Engineer: The target is a NUDIX domain-containing protein from Anaerocolumna.

Target sequence: MYYTAGENASDYIGILDRKNYDKKWDRITRVAIRGIIESDGKIALIHSGKNGEYKFPGGGMEAGESREETLIREVLEETGLMVVPETIKYYGKFKEIKKDNEQCKIFEQLSYYYYCDILPEKGERKLDDYEEEYGYELKWTTLEEAIENNTIINHSEHTPWIFRDTLVMDRLKEQKDMQS

Starting minibinder: EEEEEDFLFRDSADDDDDEEEIERSRGLLEEVLKEFDDLKKLIDVRNVVAVRRPRRRTRDEDGNTVVFIIYIIIFRNGNILYVADAAEEIDEDE

Backbone model:
Amino acid sequence: MYYTAGENASDYIGILDRKNYDKKWDRITRVAIRGIIESDGKIALIHSGKNGEYKFPGGGMEAGESREETLIREVLEETGLMVVPETIKYYGKFKEIKKDNEQCKIFEQLSYYYYCDILPEKGERKLDDYEEEYGYELKWTTLEEAIENNTIINHSEHTPWIFRDTLVMDRLKEQKDMQS
Amino acid sequence: EEEEEDFLFRDSADDDDDEEEIERSRGLLEEVLKEFDDLKKLIDVRNVVAVRRPRRRTRDEDGNTVVFIIYIIIFRNGNILYVADAAEEIDEDE
């Protein structure tokens, strides 16, 4: 008996496996929800004033939240942008696998990316301490500019999302180039 | 000087170019499947039409060059999967 496993890797954008763990270790899974917000040829991204990277707005899903509720909350909190729920459209997911920072466990993060539109009015941002320290600001930029920026700045083990989100930006740009 | 990746999404090519591209992609597919244990469960290799392995150069906090190995797997229906590890390339070894 044989089967075709997964026709096209289903809905994965990518997989980043750090290979720095023991495969026998127990696994912790974290889910994060991230927004792809485009308007007039630009994309809304979070720029870190301290590190200089661009990232997609989003964050961890809280207990009792749906993915859409997480998206709406995180985009509002980080950018002040107010998502139109009826426009939310799934783009794909990205898996990261690495050693957990504090325990001998496999840390797995699944990031789910959604397109969405926004209302013209702005809400109030609510940055946490880390985001305030790193000077998070909403910026409208192009995929090309964000990719170039993230490639030339320094990466650290403390900013692993730079590489992940840059790969997602690469895929978005590649898909747009194919459609032109 | 970084090398620019050669990325191809087309089905029109010379016979010789097609054969070289197919063989290179087949070798890279075998490589990525060996390096990523669970990937065989996620993809049907019969639907893969191309595999590329561009180099992505970044810098760490100390300014040292870090090279990521990235595989770009392209499927018959146009879908694209990125597969990467954080292993630093030990360049200069060939």

Analyst: All structures and effects here are computed rather than measured, with each effect drawn from comparing predicted interfaces.

Engineer: What does L42V do in the binder's third helix?

Analyst: It is computed to be unfavorable, so Leu42 stays. Leucine packs against the target's Tyr12 and makes a backbone hydrogen bond with its Ala9. Valine touches both but lacks that bond, and the binder's Asp60 and Asn79 also lose hydrogen bonds. The smaller side chain may fill this spot less well.

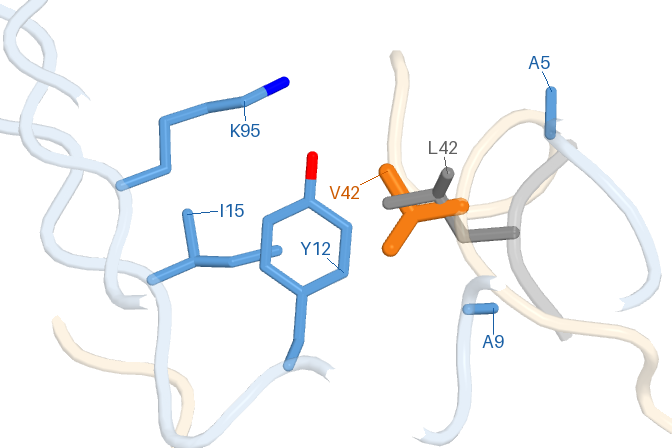
L42V near the target's Ala9 and Tyr12, with the old side chain gray, the new one orange and target residues blue. Dashes in these pictures mark polar contacts in a single prediction; the text follows the consensus of the predictions, so the two can differ.

Engineer: And T58V, in the second strand?

Analyst: That mutation is computed to be favorable and gives the best design so far. Both residues lie against the target's His155. Valine replaces a hydroxyl with a methyl, which plausibly suits a partly buried spot, although the contacts themselves show no gain.

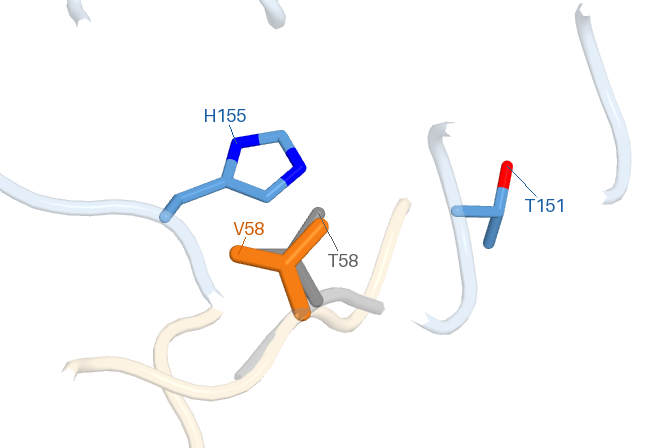
T58V beside the target's Thr151 and His155.

Engineer: How does V49I fare in the first strand?

Analyst: It is computed to be neutral and is not kept. Neither side chain makes lasting contact with the target.

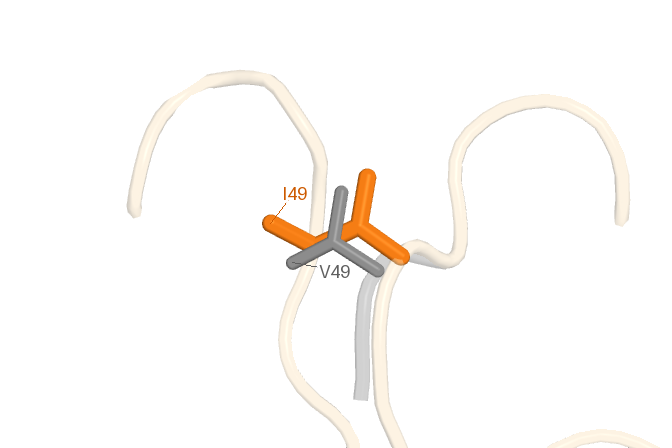
V49I, with no target residue close enough to draw.

Engineer: What about L42I?

Analyst: The computed result is essentially unchanged, and leucine remains. Isoleucine rests on the target's Tyr12 just as leucine does. Set beside the valine variant, this suggests that size matters more here than branching.

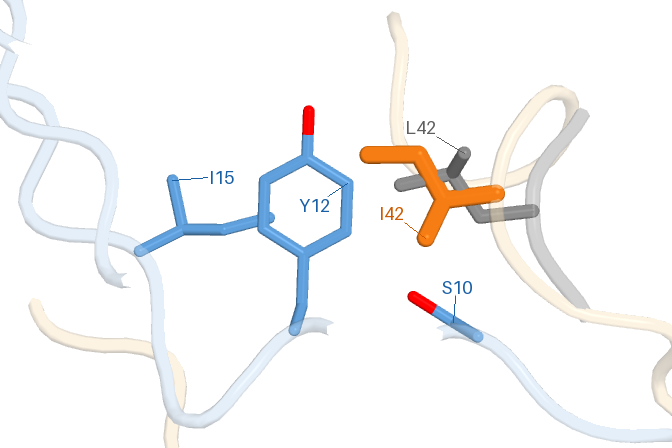
L42I near the target's Ser10, Tyr12 and Ile15.

Engineer: What happens with D6N, F68Y, Y82I and E89T together?

Analyst: The combination is computed to be favorable, and all four carry forward. In the third strand, Tyr68 keeps phenylalanine's packing on the target's Phe163 and adds a hydrogen bond to its Arg18. In the fourth, Ile82 preserves the backbone pairing with the target's Ile13 and Ile15, while its packing moves from Asp170 and Arg171 to Leu167 and Arg171. Binder positions 6 and 89 have no persistent contacts. The new hydrogen bond could help, but no single mutation can take the credit.

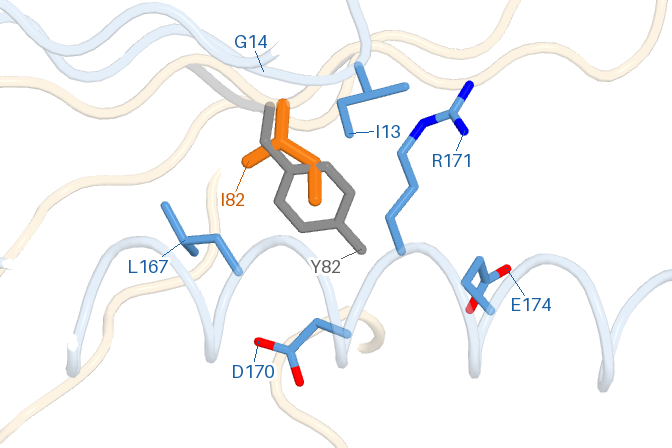
Y82I among the target's Ile13, Leu167, Asp170 and Arg171.

Engineer: Does D38E in the third helix change anything?

Analyst: It is computed to be neutral, so Asp38 stays. Aspartate has no stable partner, whereas the longer glutamate forms a salt bridge with the target's Lys95. Meanwhile, the binder's Leu42 loses its backbone bond to Ala9.

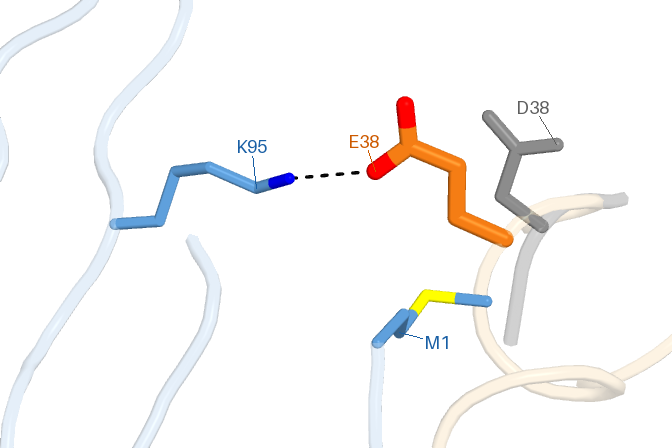
D38E near the target's Met1 and Lys95.

Engineer: Suppose the variant has E2D, I43F, R56K and I80V.

Analyst: Together they make no appreciable computed difference, and none is kept. Lys56 reproduces arginine's packing on the target's Phe163 and its salt bridge with Asp170. Val80 keeps the backbone bond to the target's Arg171 but no longer rests on Glu174. Phe43 only grazes the target's Asn8 and Ala9, where isoleucine packs on Ala9, and binder position 2 has no regular contact.

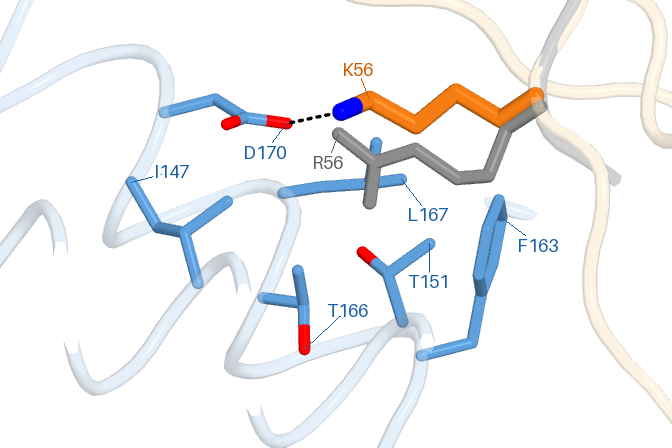
R56K near the target's Phe163, Thr166 and Asp170.

Engineer: And R57S, V58T, Y68K and I80E as a group?

Analyst: This variant is computed to be strongly unfavorable and is dropped. Lys68 still touches the target's Phe163, but loses the aromatic ring and the hydrogen bond to Arg18. Glu80 puts a negative charge beside the target's Glu174, where isoleucine offers nonpolar packing. Thr58 reverses an earlier favorable mutation, despite touching Phe163 as well as His155. Ser57, like arginine, only brushes the target's Thr151. Charge repulsion and added polarity are likely causes, but their shares cannot be separated.

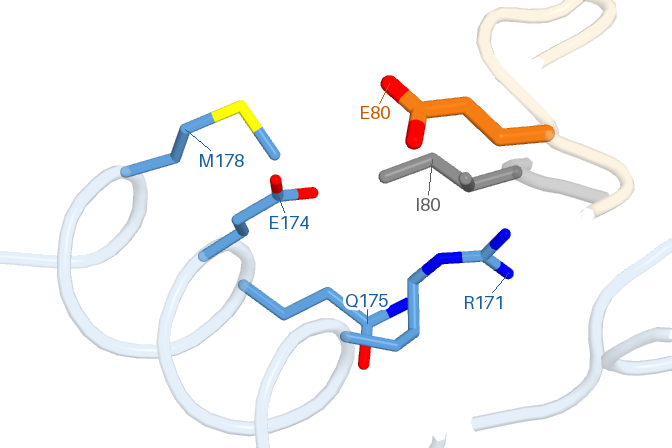
I80E beside the target's Arg171, Glu174, Gln175 and Met178.

Engineer: What does D85G do in the loop after the fourth strand?

Analyst: It is computed to be favorable, making this the best design so far. The salt bridge from aspartate to the target's Lys19 disappears, and glycine only skims Leu16 and Asp17. Elsewhere, the binder's Arg52 gains a salt bridge with Glu174 and its Ile80 packs on Gln175, while contacts with the target's Ala9 and Leu16 are lost. Glycine may let the strand settle differently, or it may help by removing a negative charge near the target's Asp17.

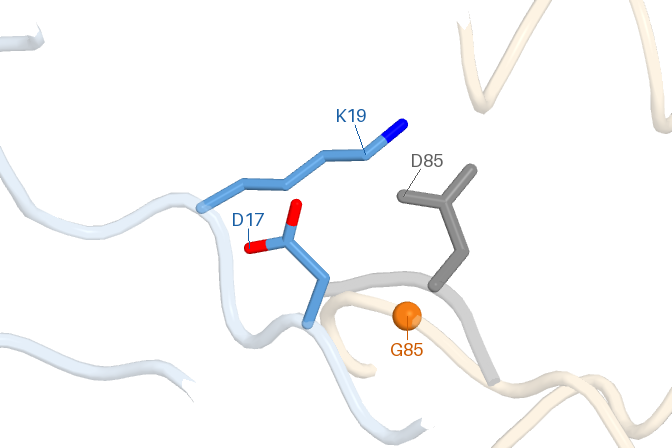
D85G near the target's Asp17 and Lys19.

Engineer: How about L39V in the third helix?

Analyst: The computed effect is negligible, so Leu39 remains. Either residue makes only glancing contact with the target's Ile15. The binder's Asp38 gains a salt bridge with Lys95 and its Leu42 regains the bond to Ala9, without evident benefit.

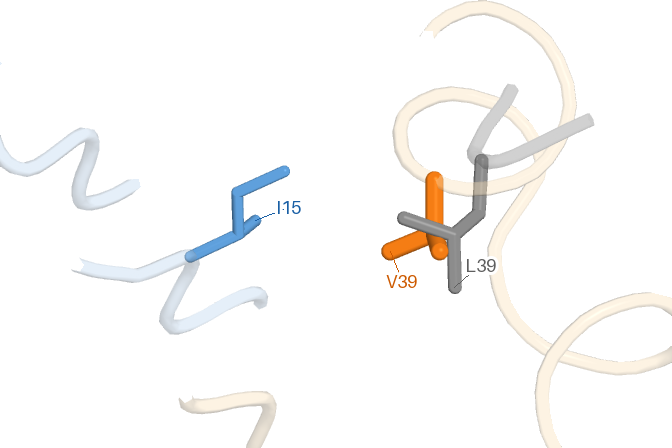
L39V beside the target's Ile15.

Engineer: What does D38E do now that Gly85 is present?

Analyst: Again it is computed to be neutral and is left out. Glutamate reaches the target's Lys95 where aspartate has no firm contact. Such a salt bridge may barely repay the cost of pulling both charges away from water.

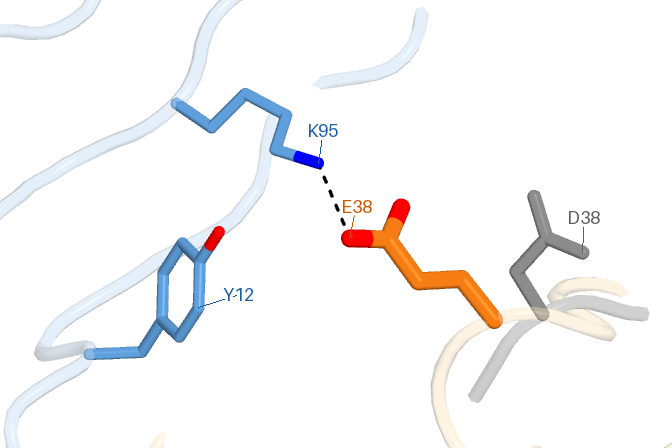
D38E near the target's Tyr12 and Lys95.

Engineer: And E35D in the second helix?

Analyst: No real change is computed, and Glu35 stays. The shorter aspartate keeps the backbone hydrogen bond to the target's Lys19 but loses the salt bridge, so that charge pair looks dispensable.

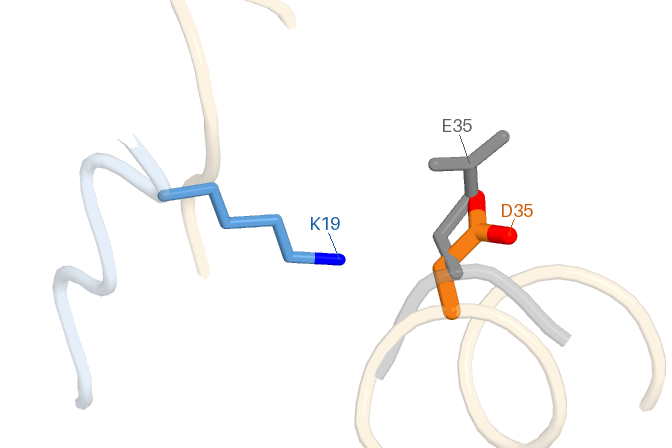
E35D beside the target's Lys19.

Engineer: What comes of V67I in the third strand?

Analyst: It is computed to be neutral and is not adopted. Neither valine nor isoleucine engages the target consistently.

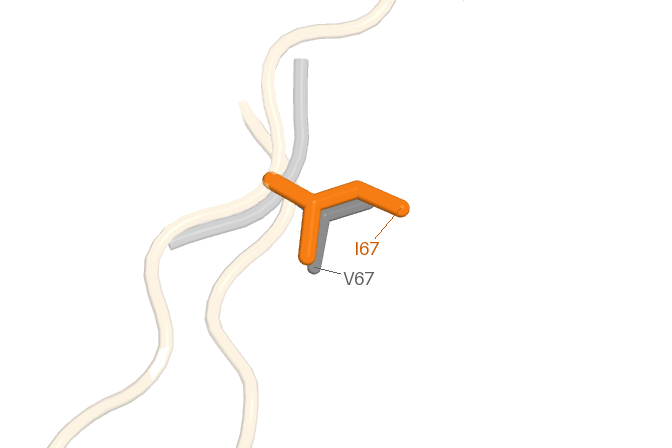
V67I, with no target residue within drawing range.

Engineer: What about V32D in the second helix?

Analyst: This one is computed to be unfavorable, so Val32 stays. Neither residue has a lasting target contact. The binder's Leu39 gains packing on Ile15 and its Glu35 loses the Lys19 salt bridge, but E35D loses that bridge harmlessly, so the contacts do not explain the result. Aspartate may disturb the helix or its packing within the binder.

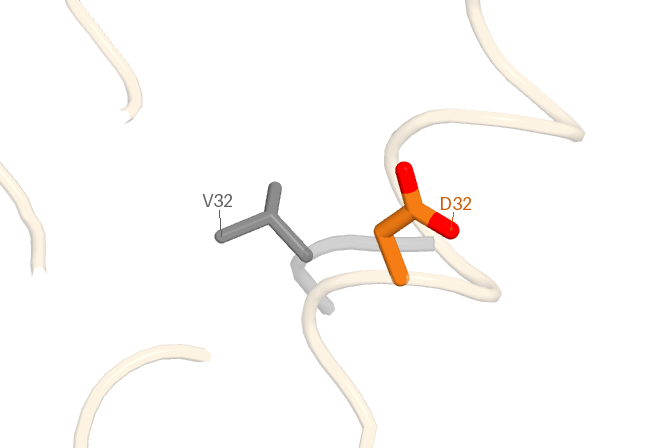
V32D, with no target residue near enough to show.

Engineer: And R24E in the same helix?

Analyst: The charge reversal is computed to be neutral, and Arg24 remains. Neither side chain has a steady partner on the target.

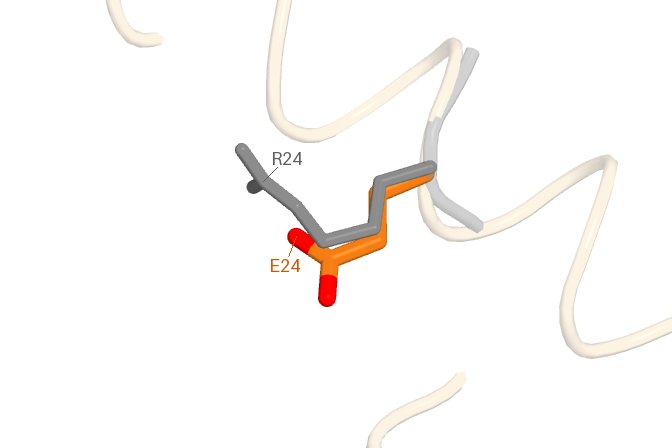
R24E, with no target residue close enough to draw.

Engineer: What if I82Y restores the original tyrosine?

Analyst: The computed outcome is about level, so Ile82 stays. Both residues pair through the backbone with the target's Ile13 and Ile15 and pack on Asp170 and Arg171. Tyrosine gives up the Leu167 contact, and the binder's Ile80 loses some packing. This hints that Y82I does not drive the earlier four-mutation gain, although the background now differs.

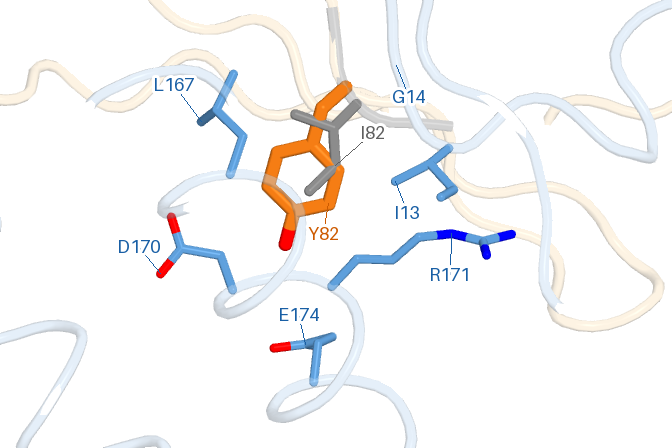
I82Y among the target's Ile13, Leu167, Asp170 and Arg171.

Engineer: How does N79R fare in the fourth strand?

Analyst: It is computed to be neutral and is not kept. Asparagine hydrogen-bonds to the target's Arg171. Arginine instead lies against the target's Ser10 and bonds to its backbone, apparently an even trade.

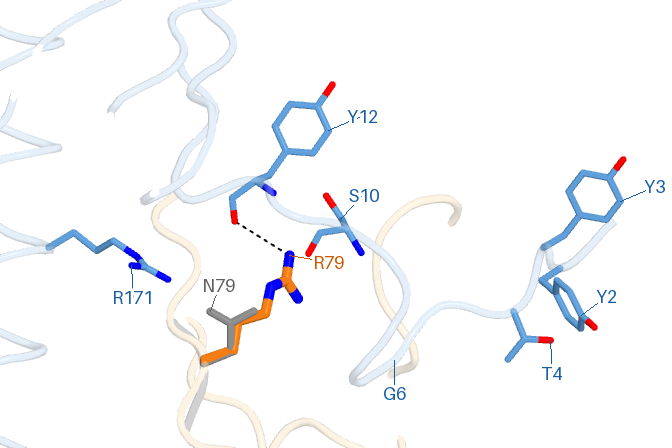
N79R near the target's Ser10, Tyr12 and Arg171.

Engineer: And A84Y, farther along that strand?

Analyst: That mutation is computed to be strongly unfavorable, so Ala84 stays. Alanine makes backbone hydrogen bonds with the target's Ile15 and Asp17. Tyrosine packs on Leu16 and Phe163, but the Asp17 bond breaks and the binder shifts position. The binder's Arg52, Val58 and Tyr68 also lose their respective contacts with Glu174, Thr151 and Arg18. The ring is probably too large to fit while the strands stay fully paired.

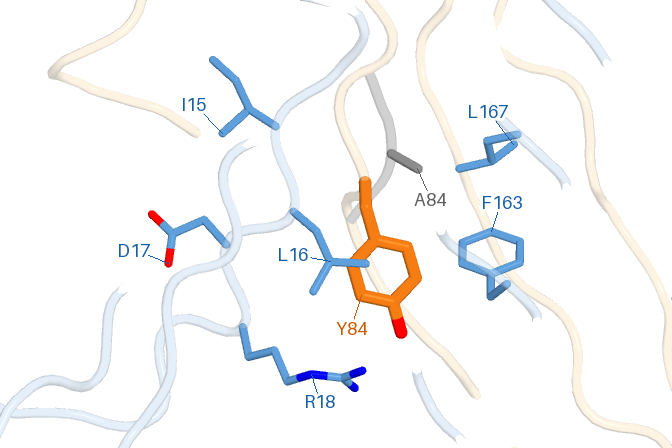
A84Y among the target's Ile15, Leu16, Asp17 and Phe163.

Engineer: Which design is best overall?

Analyst: The one carrying D6N, T58V, F68Y, Y82I, D85G and E89T. It is computed to be far more favorable than the start, with a confidently predicted interface.

Final sequence: EEEEENFLFRDSADDDDDEEEIERSRGLLEEVLKEFDDLKKLIDVRNVVAVRRPRRRVRDEDGNTVVYIIYIIIFRNGNILIVAGAAETIDEDE

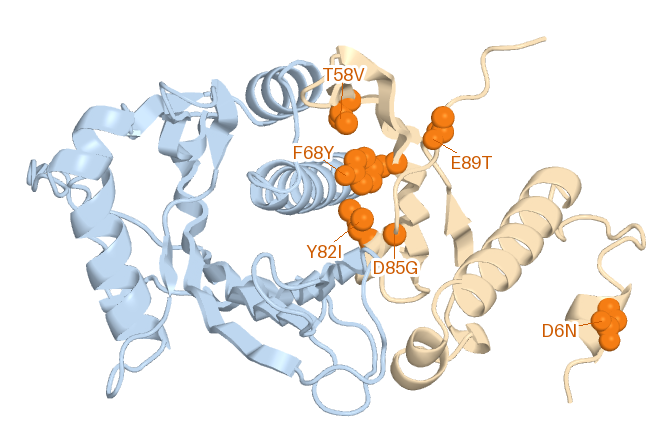
The final complex, with the target pale blue, the binder pale orange and side chains that differ from the start as orange spheres.

Engineer: What does this target want from a binder?

Analyst: The predictions favor a strand that pairs with the target's Ile13, Ile15 and Asp17 through binder positions 82 and 84. Position 82 accepts isoleucine or tyrosine, while 84 appears to need a small side chain, and glycine is preferred to aspartate at 85.

Around that strand, the favored design is largely hydrophobic. The binder's Tyr68 and Ile70 cover Phe163, with the tyrosine also bonding to Arg18. Its Val58 meets Thr151 and His155, its Ile80 lies along the helix from Arg171 to Met178, and leucine or isoleucine at 42 rests on Tyr12. A positive side chain at binder position 56 complements the target's Asp170, whereas salt bridges to Lys19 and Lys95 appear optional.

The predictions argue against bulk at binder position 84, valine at 42, threonine at 58 and aspartate at 32. Lysine at 68 and glutamate at 80 are also suspect, though they appear only together, alongside other mutations.